User: The target is a metalloregulator ArsR/SmtB family transcription factor from Pseudomonadota.

Target sequence: MAENAAQAAAFLKALSHQGRLMILCHLSNGERSVGELEGLLDMRQAAVSQMLARLREEGFVTNRRDGKVIYYRLKDENVSQVIGLLYKLFCEGQPAG

Starting minibinder: PNPNEPLTEAEIEARIQRIFEMGVEIYREYEADGITYLTEEQLEVFFEFTYMRVAEPMSEANADVLFEAGLERFKEMMRAYLAARQ

This is the structural model for those sequences.
Amino acid sequence: MAENAAQAAAFLKALSHQGRLMILCHLSNGERSVGELEGLLDMRQAAVSQMLARLREEGFVTNRRDGKVIYYRLKDENVSQVIGLLYKLFCEGQPAG
Amino acid sequence: PNPNEPLTEAEIEARIQRIFEMGVEIYREYEADGITYLTEEQLEVFFEFTYMRVAEPMSEANADVLFEAGLERFKEMMRAYLAARQ
């Protein structure tokens, strides 16, 4: 029980960053290439790169390569459920896509 | 170049050098943001950004060869570059 609470706290702590949450929200609609994320966030490559590295290290996203293009997606259903809930609580009413 | 022909060793090396050179240019953004070192994960994502910019249309096989040949070399070259700047 205490071990599970510590894991949940670490998970939430890793999520507590506006830029990282923006990335995760964009990925909740499907895979995005590295280039698409840069354009969607209107941020410098260095900032996007740092945030993606942190999210990958913490287990929120994973990538795949398709030829020369590298796509990112949410790591698993647990991440998707959490991001979906946050979106519902704070962003409800926004049109999909 | 024909995207279906296997890359030669010389072509692989030239593309790795271009990836590194672009990495150095982009690293200036990191310095402007106050970043003085890159973690292992940061180096890998950094390679992904620069790799995509260098890899014009390629077959999946050639892209795999370039990625696998270049990732560790890029990290080594970037680490050496950053160490020399200290």

Model: Every structure and binding outcome here is a prediction, with no experimental measurement behind it.

User: With E44R and E48I in the binder, is binding tightened or loosened?

Model: Greatly loosened, by the look of the prediction. In the starting design, both glutamates sit on helix 2 and form salt bridges with target R56, while E48 also hydrogen-bonds to target N63 and Y72. The candidate has no reliable pose, plausibly because the mutations remove that pairing and bring a positive charge near R56. The start remains the incumbent.

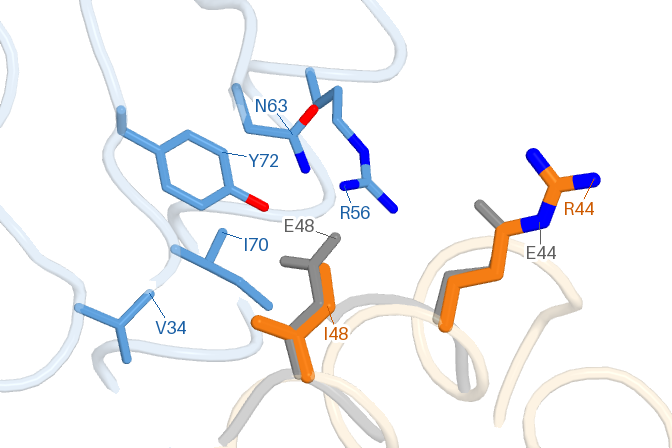
E44R and E48I overlaid on the incumbent's pose, with old side chains gray, new ones orange, and target R56, N63, I70 and Y72 blue. Each close-up shows one of several predicted models, with close polar atoms joined by dashes; only those that persist from model to model count as bonds in the text.

User: Would ordering V45I give me a better binder than I have now?

Model: No, a worse binder is predicted. V45, on helix 2, rests against target S49 and A53. Isoleucine keeps those contacts and also reaches target L52 and R56. The added contacts don't explain the decline, though the extra bulk may crowd a close fit.

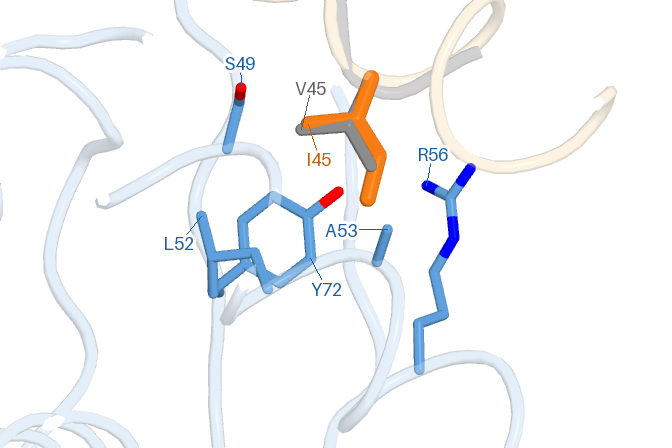
V45I with target S49, L52, A53 and R56.

User: In which direction do E29T and A63M push binding?

Model: Sharply downward, in the prediction. E29 on helix 1 hydrogen-bonds to the backbone of target A46, and A63 on helix 3 lies against target K68. Threonine may be too short and methionine too bulky, but the candidate's placement is uncertain and neither mutation is isolated.

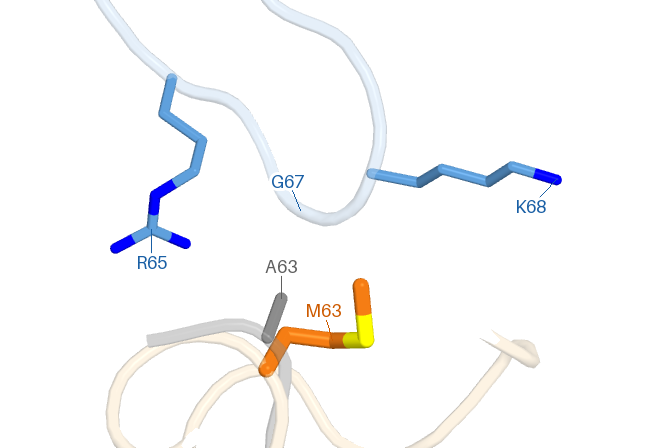
A63M with target R65, G67 and K68.

User: Is the candidate with E48Y and F49S an upgrade or a downgrade?

Model: A large predicted downgrade, with no convincing bound arrangement. In the incumbent, F49 on helix 2 nestles among target V34, Q45, V48, S49 and L52. Serine would leave that partly nonpolar patch uncovered, while tyrosine cannot replace the salt bridge from E48 to target R56.

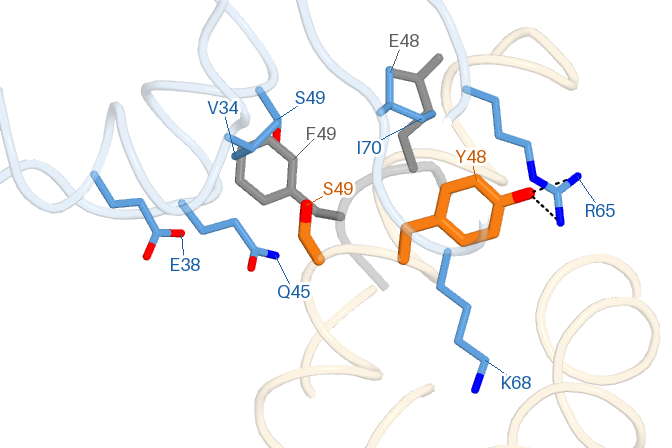
E48Y and F49S with target V34, Q45, S49 and I70.

User: Is E56D expected to increase affinity?

Model: No; essentially no change is expected. At the end of helix 2, either acid only grazes target K68, so shortening it probably matters little. Binder E29 gains a hydrogen bond to the backbone of target Q45, but the incumbent stays.

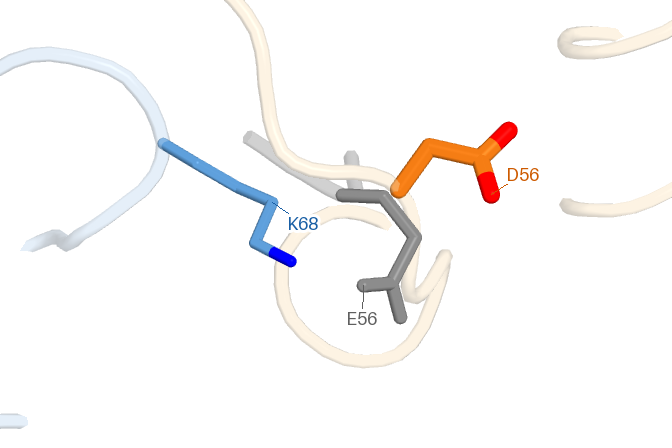
E56D with target K68.

User: Estimate whether F49S alone improves, impairs or maintains binding.

Model: It likely impairs binding, according to the prediction. The ring's contacts around target V34, V48 and L52 give way to an uncertain pose, consistent with lost nonpolar packing. The decline is smaller than with E48Y included, suggesting that E48Y does harm of its own in that pair.

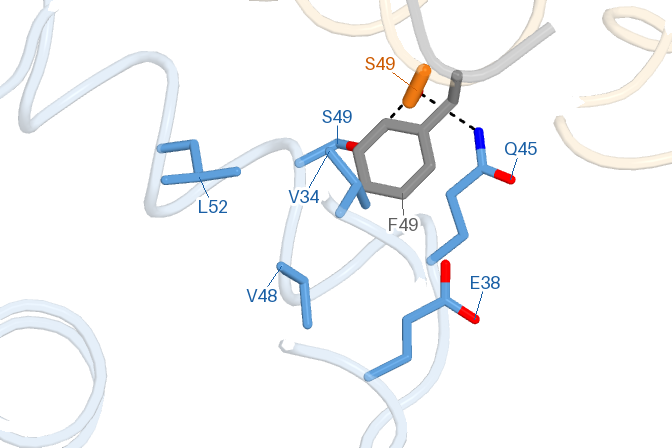
F49S with target V34, Q45, V48, S49 and L52.

User: With F49N and F67M, is binding tightened or loosened?

Model: Much loosened, as modelled, and no dependable complex emerges. Asparagine puts a polar amide where F49 covers target V34 and L52. On helix 3, methionine replaces the ring lying against target R65. Either loss could contribute.

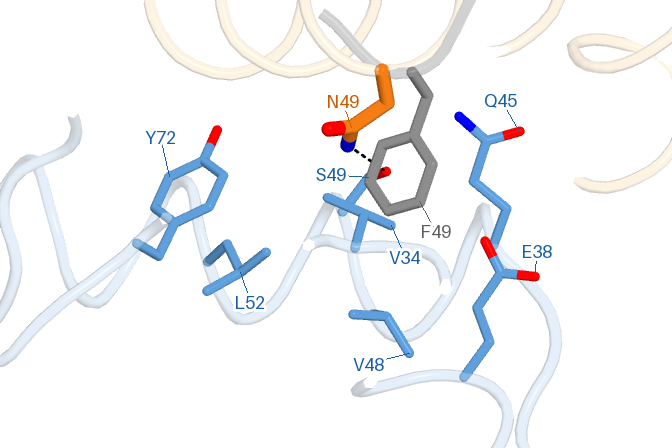
F49N with target V34, Q45, V48 and L52.

User: Would ordering Y51Q with A55Q give me a better binder?

Model: No, a far worse one is predicted. On helix 2, Y51 leans on target R65 and K68 and hydrogen-bonds to the backbone of G67, while binder A55 also touches K68. The glutamines cannot be placed with confidence. Losing the flat ring or crowding that target loop might be responsible.

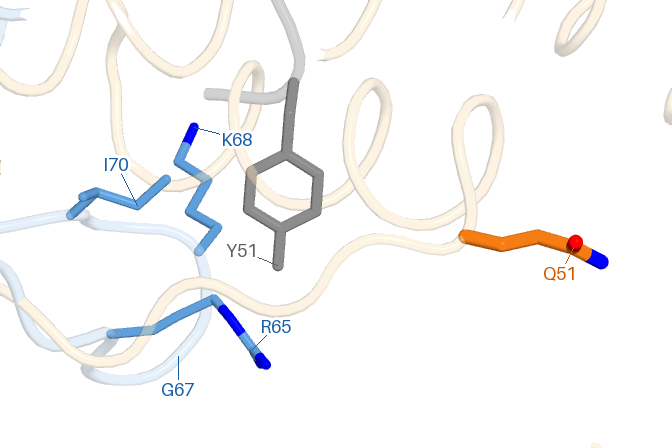
Y51Q overlaid on the incumbent's pose, with target R65, G67 and K68.

User: In which direction do E41R and F67A push binding?

Model: Steeply downward, by computation, leaving the pose unresolved. E41 on helix 2 forms a salt bridge with target R56, which an arginine would probably repel. F67A also removes the ring that meets target R65, so the blame cannot be assigned to either alone.

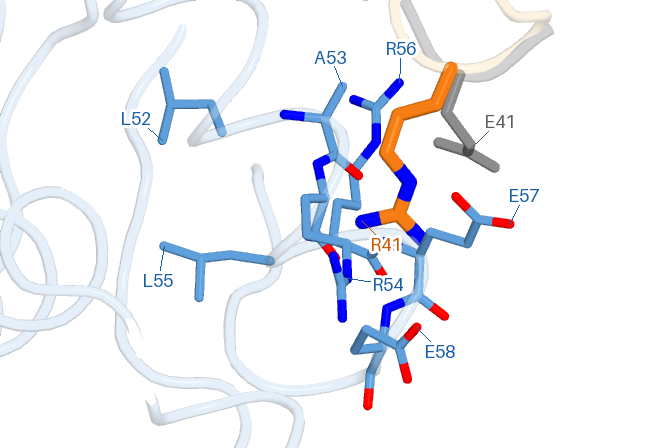
E41R overlaid on the incumbent's pose, with target A53, R56 and E57.

User: Is the Y51R candidate an upgrade or a downgrade?

Model: A severe predicted downgrade. The tyrosine's contacts with target R65, G67 and K68 have no trustworthy counterpart in the candidate. This single mutation shows that the position is sensitive, probably because an uncharged ring suits those basic neighbours better than another positive charge does.

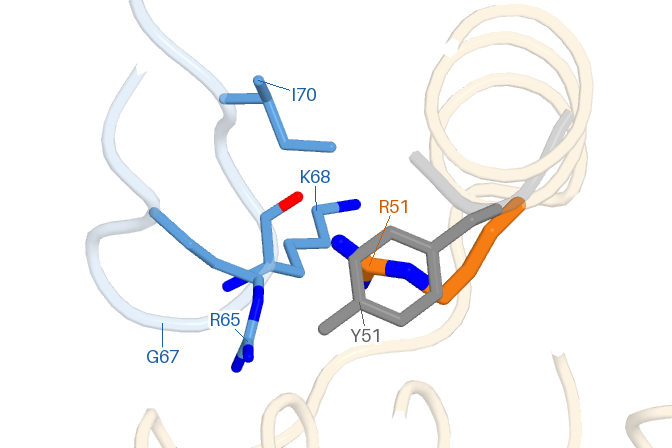
Y51R overlaid on the incumbent's pose, with target R65, G67, K68 and I70.

User: Are F49R and A63N together expected to increase affinity?

Model: No; a large decrease is expected, and how the candidate would sit on the target is unclear. Arginine would bring a charge to the spot where F49 covers the nonpolar target residues V34, V48 and L52. Asparagine adds size and polarity where binder A63 meets target K68. Burying a charge is usually costly, but the two effects cannot be separated here.

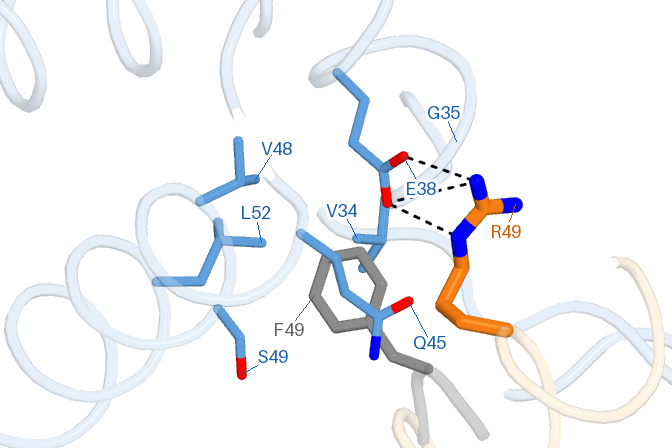
F49R with target V34, E38, Q45, V48 and L52.

User: Estimate whether F46I improves, impairs or maintains binding.

Model: It likely improves binding, by a wide predicted margin, and this candidate becomes the incumbent. Position 46 on helix 2 only brushes target S49, before and after, while binder E29 gains a salt bridge with target R44. The direct contacts don't explain so large a gain. Perhaps the smaller side chain lets the binder's helices settle more favorably.

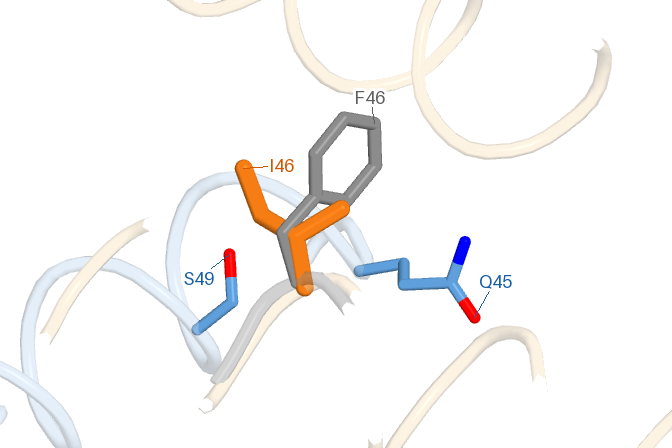
F46I with target Q45 and S49.

User: With M58L and E60N added to F46I, is binding tightened or loosened?

Model: Tightened, by the look of the model, so both mutations join the incumbent. Position 58, in the loop after helix 2, hydrogen-bonds to target K68 through its own backbone with either side chain. On helix 3, E60 hydrogen-bonds to the backbone of K68, whereas N60 rests against target G67. Elsewhere, binder D33 picks up a salt bridge with target R44 as binder E29 loses its packing against that arginine. These small exchanges don't clearly account for the gain, and neither mutation can take the credit alone.

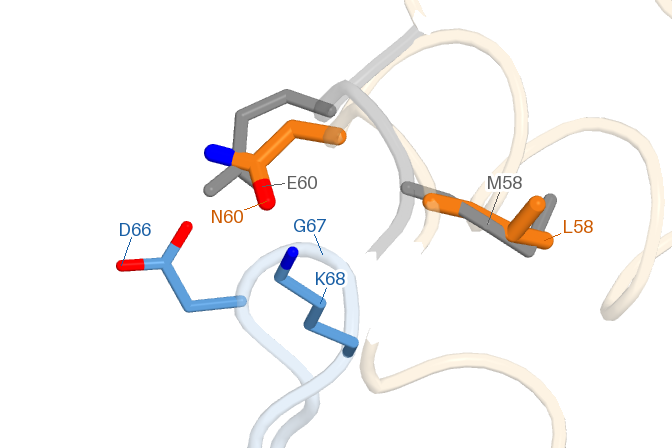
M58L and E60N with target D66, G67 and K68.

User: Would ordering V45E with F49M give me a better binder than I have now?

Model: No, a much worse binder is predicted. In the incumbent, V45 fits against target S49, L52 and A53, while F49 spans the neighbouring patch around target V34, E38 and V48. The candidate finds no credible binding position. A carboxylate pressed against leucine and alanine is a plausible cause, although the loss of the ring is not isolated from it.

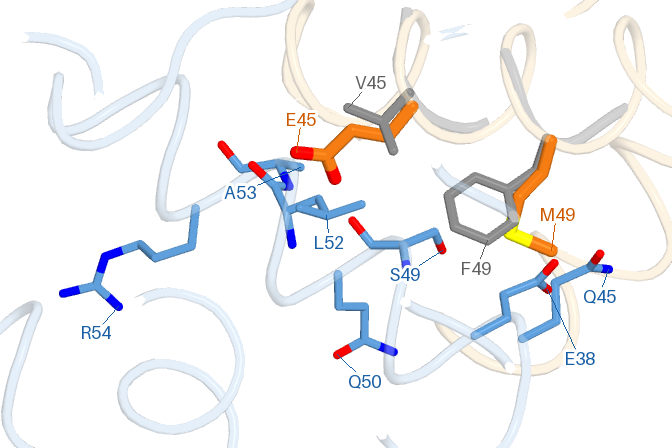
V45E and F49M overlaid on the incumbent's pose, with target E38, Q45, S49, L52 and A53.

User: In which direction do F49M and Y51F push binding?

Model: Upward, in the prediction, and both are carried into the new incumbent. M49 keeps the phenylalanine's contacts with target V34, E38, Q45, V48 and S49, losing only L52. F51 gives up target R65 and the hydrogen bond to G67, and lies against target K68 and I70. Elsewhere, binder E29 trades its salt bridge with target R44 for hydrogen bonds to the backbone of target Q45 and A46. Binder E41 gains contact with target A53, while binder Y30 and D33 lose hydrogen bonds to target Q50.

The gain belongs to the pair. It suggests that a flexible nonpolar chain can serve at position 49 and that the hydroxyl at position 51 is dispensable. It also makes V45E the likelier culprit in the previous candidate.

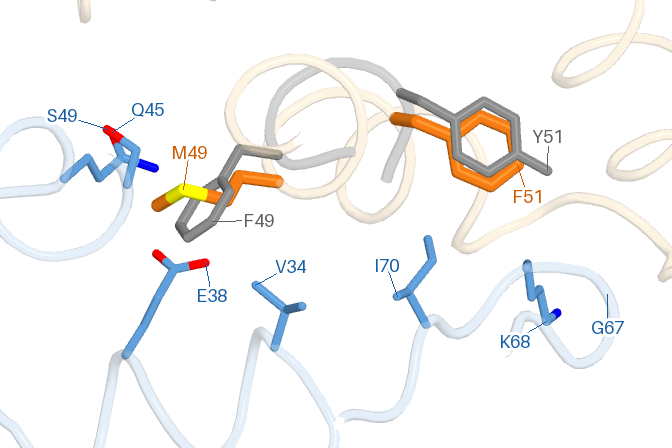
F49M and Y51F with target V34, E38, Q45, S49, K68 and I70.

User: Is the I26V candidate an upgrade or a downgrade?

Model: Neither; it is a sideways move in predicted binding, and the incumbent keeps I26. On helix 1, both isoleucine and valine touch target Q45 and A46. The smaller side chain reaches the same partners, so the extra carbon probably contributes little.

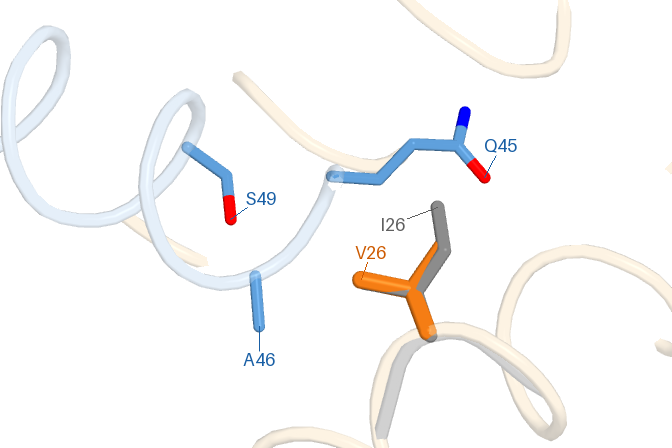
I26V with target Q45, A46 and S49.

User: Are Y30I and M49K expected to increase the binder's affinity for the target?

Model: No; a steep decrease is expected. Y30 on helix 1 lies across target A46 and Q50 and hydrogen-bonds to target S49, but isoleucine retains only Q50. K49 forms a salt bridge with target E38 and still touches Q45, yet gives up the methionine's contacts with target V34, V48 and S49. Binder E29 also swaps its hydrogen bond to the backbone of target Q45 for a salt bridge with target R44. The new charge pairs apparently cannot make up for the lost packing, though the share of each mutation is unknown.

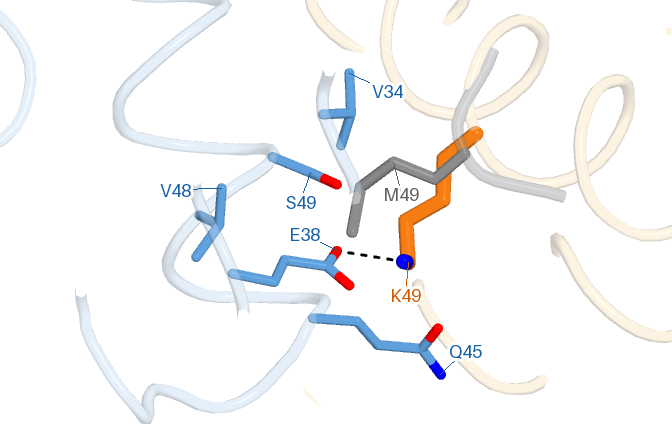
M49K with target V34, E38, Q45, V48 and S49.

User: Estimate whether E41A with V45T improves, impairs or maintains binding.

Model: The pair likely impairs binding, as computed. E41 touches target A53 and forms a salt bridge with R56, whereas alanine meets only target E57. T45 keeps the valine's contacts with target S49 and A53 and hydrogen-bonds to R56, but loses L52. Contacts shift on helix 1 too, where binder E29 loses both hydrogen bonds to the target backbone and replaces binder D33 as the partner of target R44. A hydroxyl may be poor compensation for a lost salt bridge and reduced nonpolar packing. The incumbent stays.

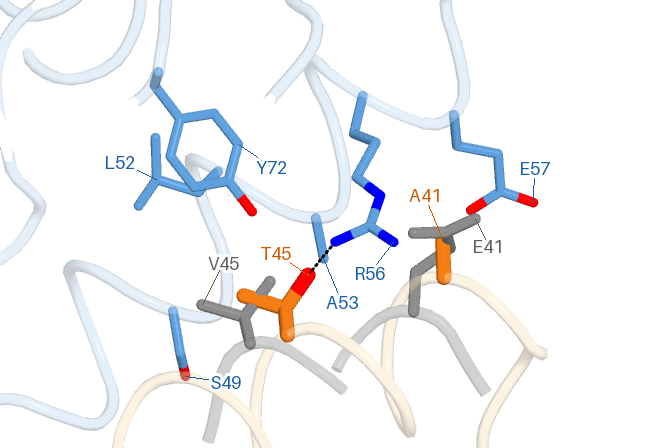
E41A and V45T with target S49, L52, A53, R56 and E57.

User: With V45D and E48W, is binding tightened or loosened?

Model: Drastically loosened, going by the prediction, with no reliable picture of the complex. Aspartate puts a charge where V45 sits against target S49, L52, A53 and R56. Tryptophan replaces the glutamate that pairs with target R56 and hydrogen-bonds to N63 and Y72, and it needs much more room. Either mutation could disrupt this central part of the interface.

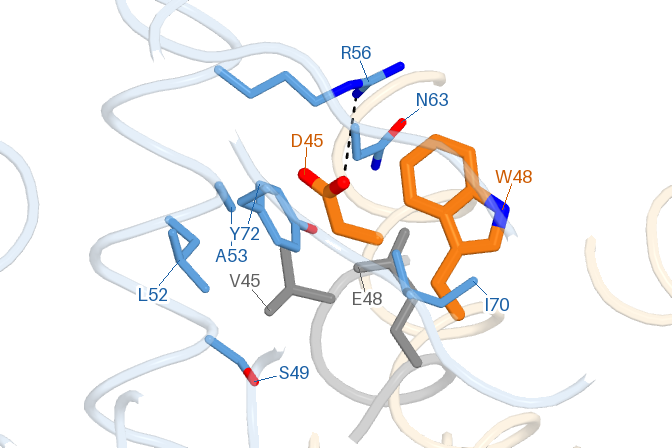
V45D and E48W with target L52, A53, R56, N63, I70 and Y72.

User: Which design comes out best overall?

Model: The incumbent carrying F46I, F49M, Y51F, M58L and E60N. It is predicted to bind far better than the start, and its interface is modelled with confidence.

Final sequence: PNPNEPLTEAEIEARIQRIFEMGVEIYREYEADGITYLTEEQLEVIFEMTFMRVAEPLSNANADVLFEAGLERFKEMMRAYLAARQ

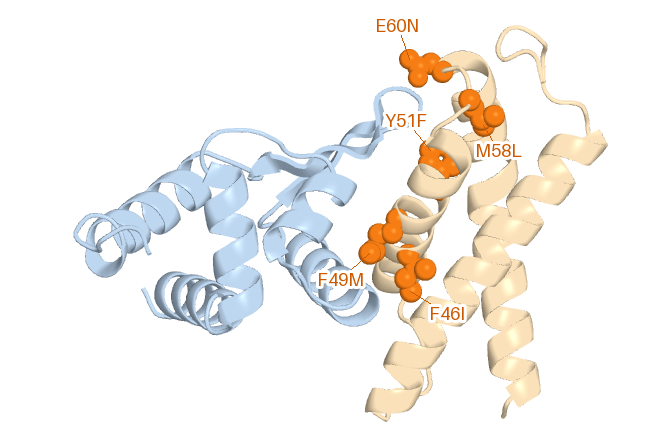
The whole final complex, with the target pale blue, the binder pale orange, and the side chains that differ from the start as orange spheres.

User: What does this target want from a binder?

Model: The predictions favor an interface built around binder helix 2, with acids facing target R56. Glutamates at binder positions 41, 44 and 48 all pair with that arginine, and E48 also hydrogen-bonds to target N63 and Y72. Every candidate that replaces one of them fares worse, although each carries two mutations.

Beside those acids, the predictions favor nonpolar side chains of suitable size. Valine does best at binder position 45, where even isoleucine is a setback. Methionine or phenylalanine suits position 49, over target V34 and V48, and binder M52 covers target V34, V69 and I70. Position 51 appears to need an uncharged aromatic ring next to target K68. Isoleucine is strongly preferred to phenylalanine at position 46, despite having little direct contact.

At the edges, the best design keeps binder E29, Y30 and D33 against the target stretch from R44 to Q50. Binder L58, N60, A63, D64 and F67 meet the stretch from R65 to K68. Their individual contributions are unresolved, while modest shortening at positions 26 and 56 makes little predicted difference.

The predictions argue against polar or charged side chains at binder positions 45 and 49, bulky rings at 48, and positive charges facing target R56 or K68.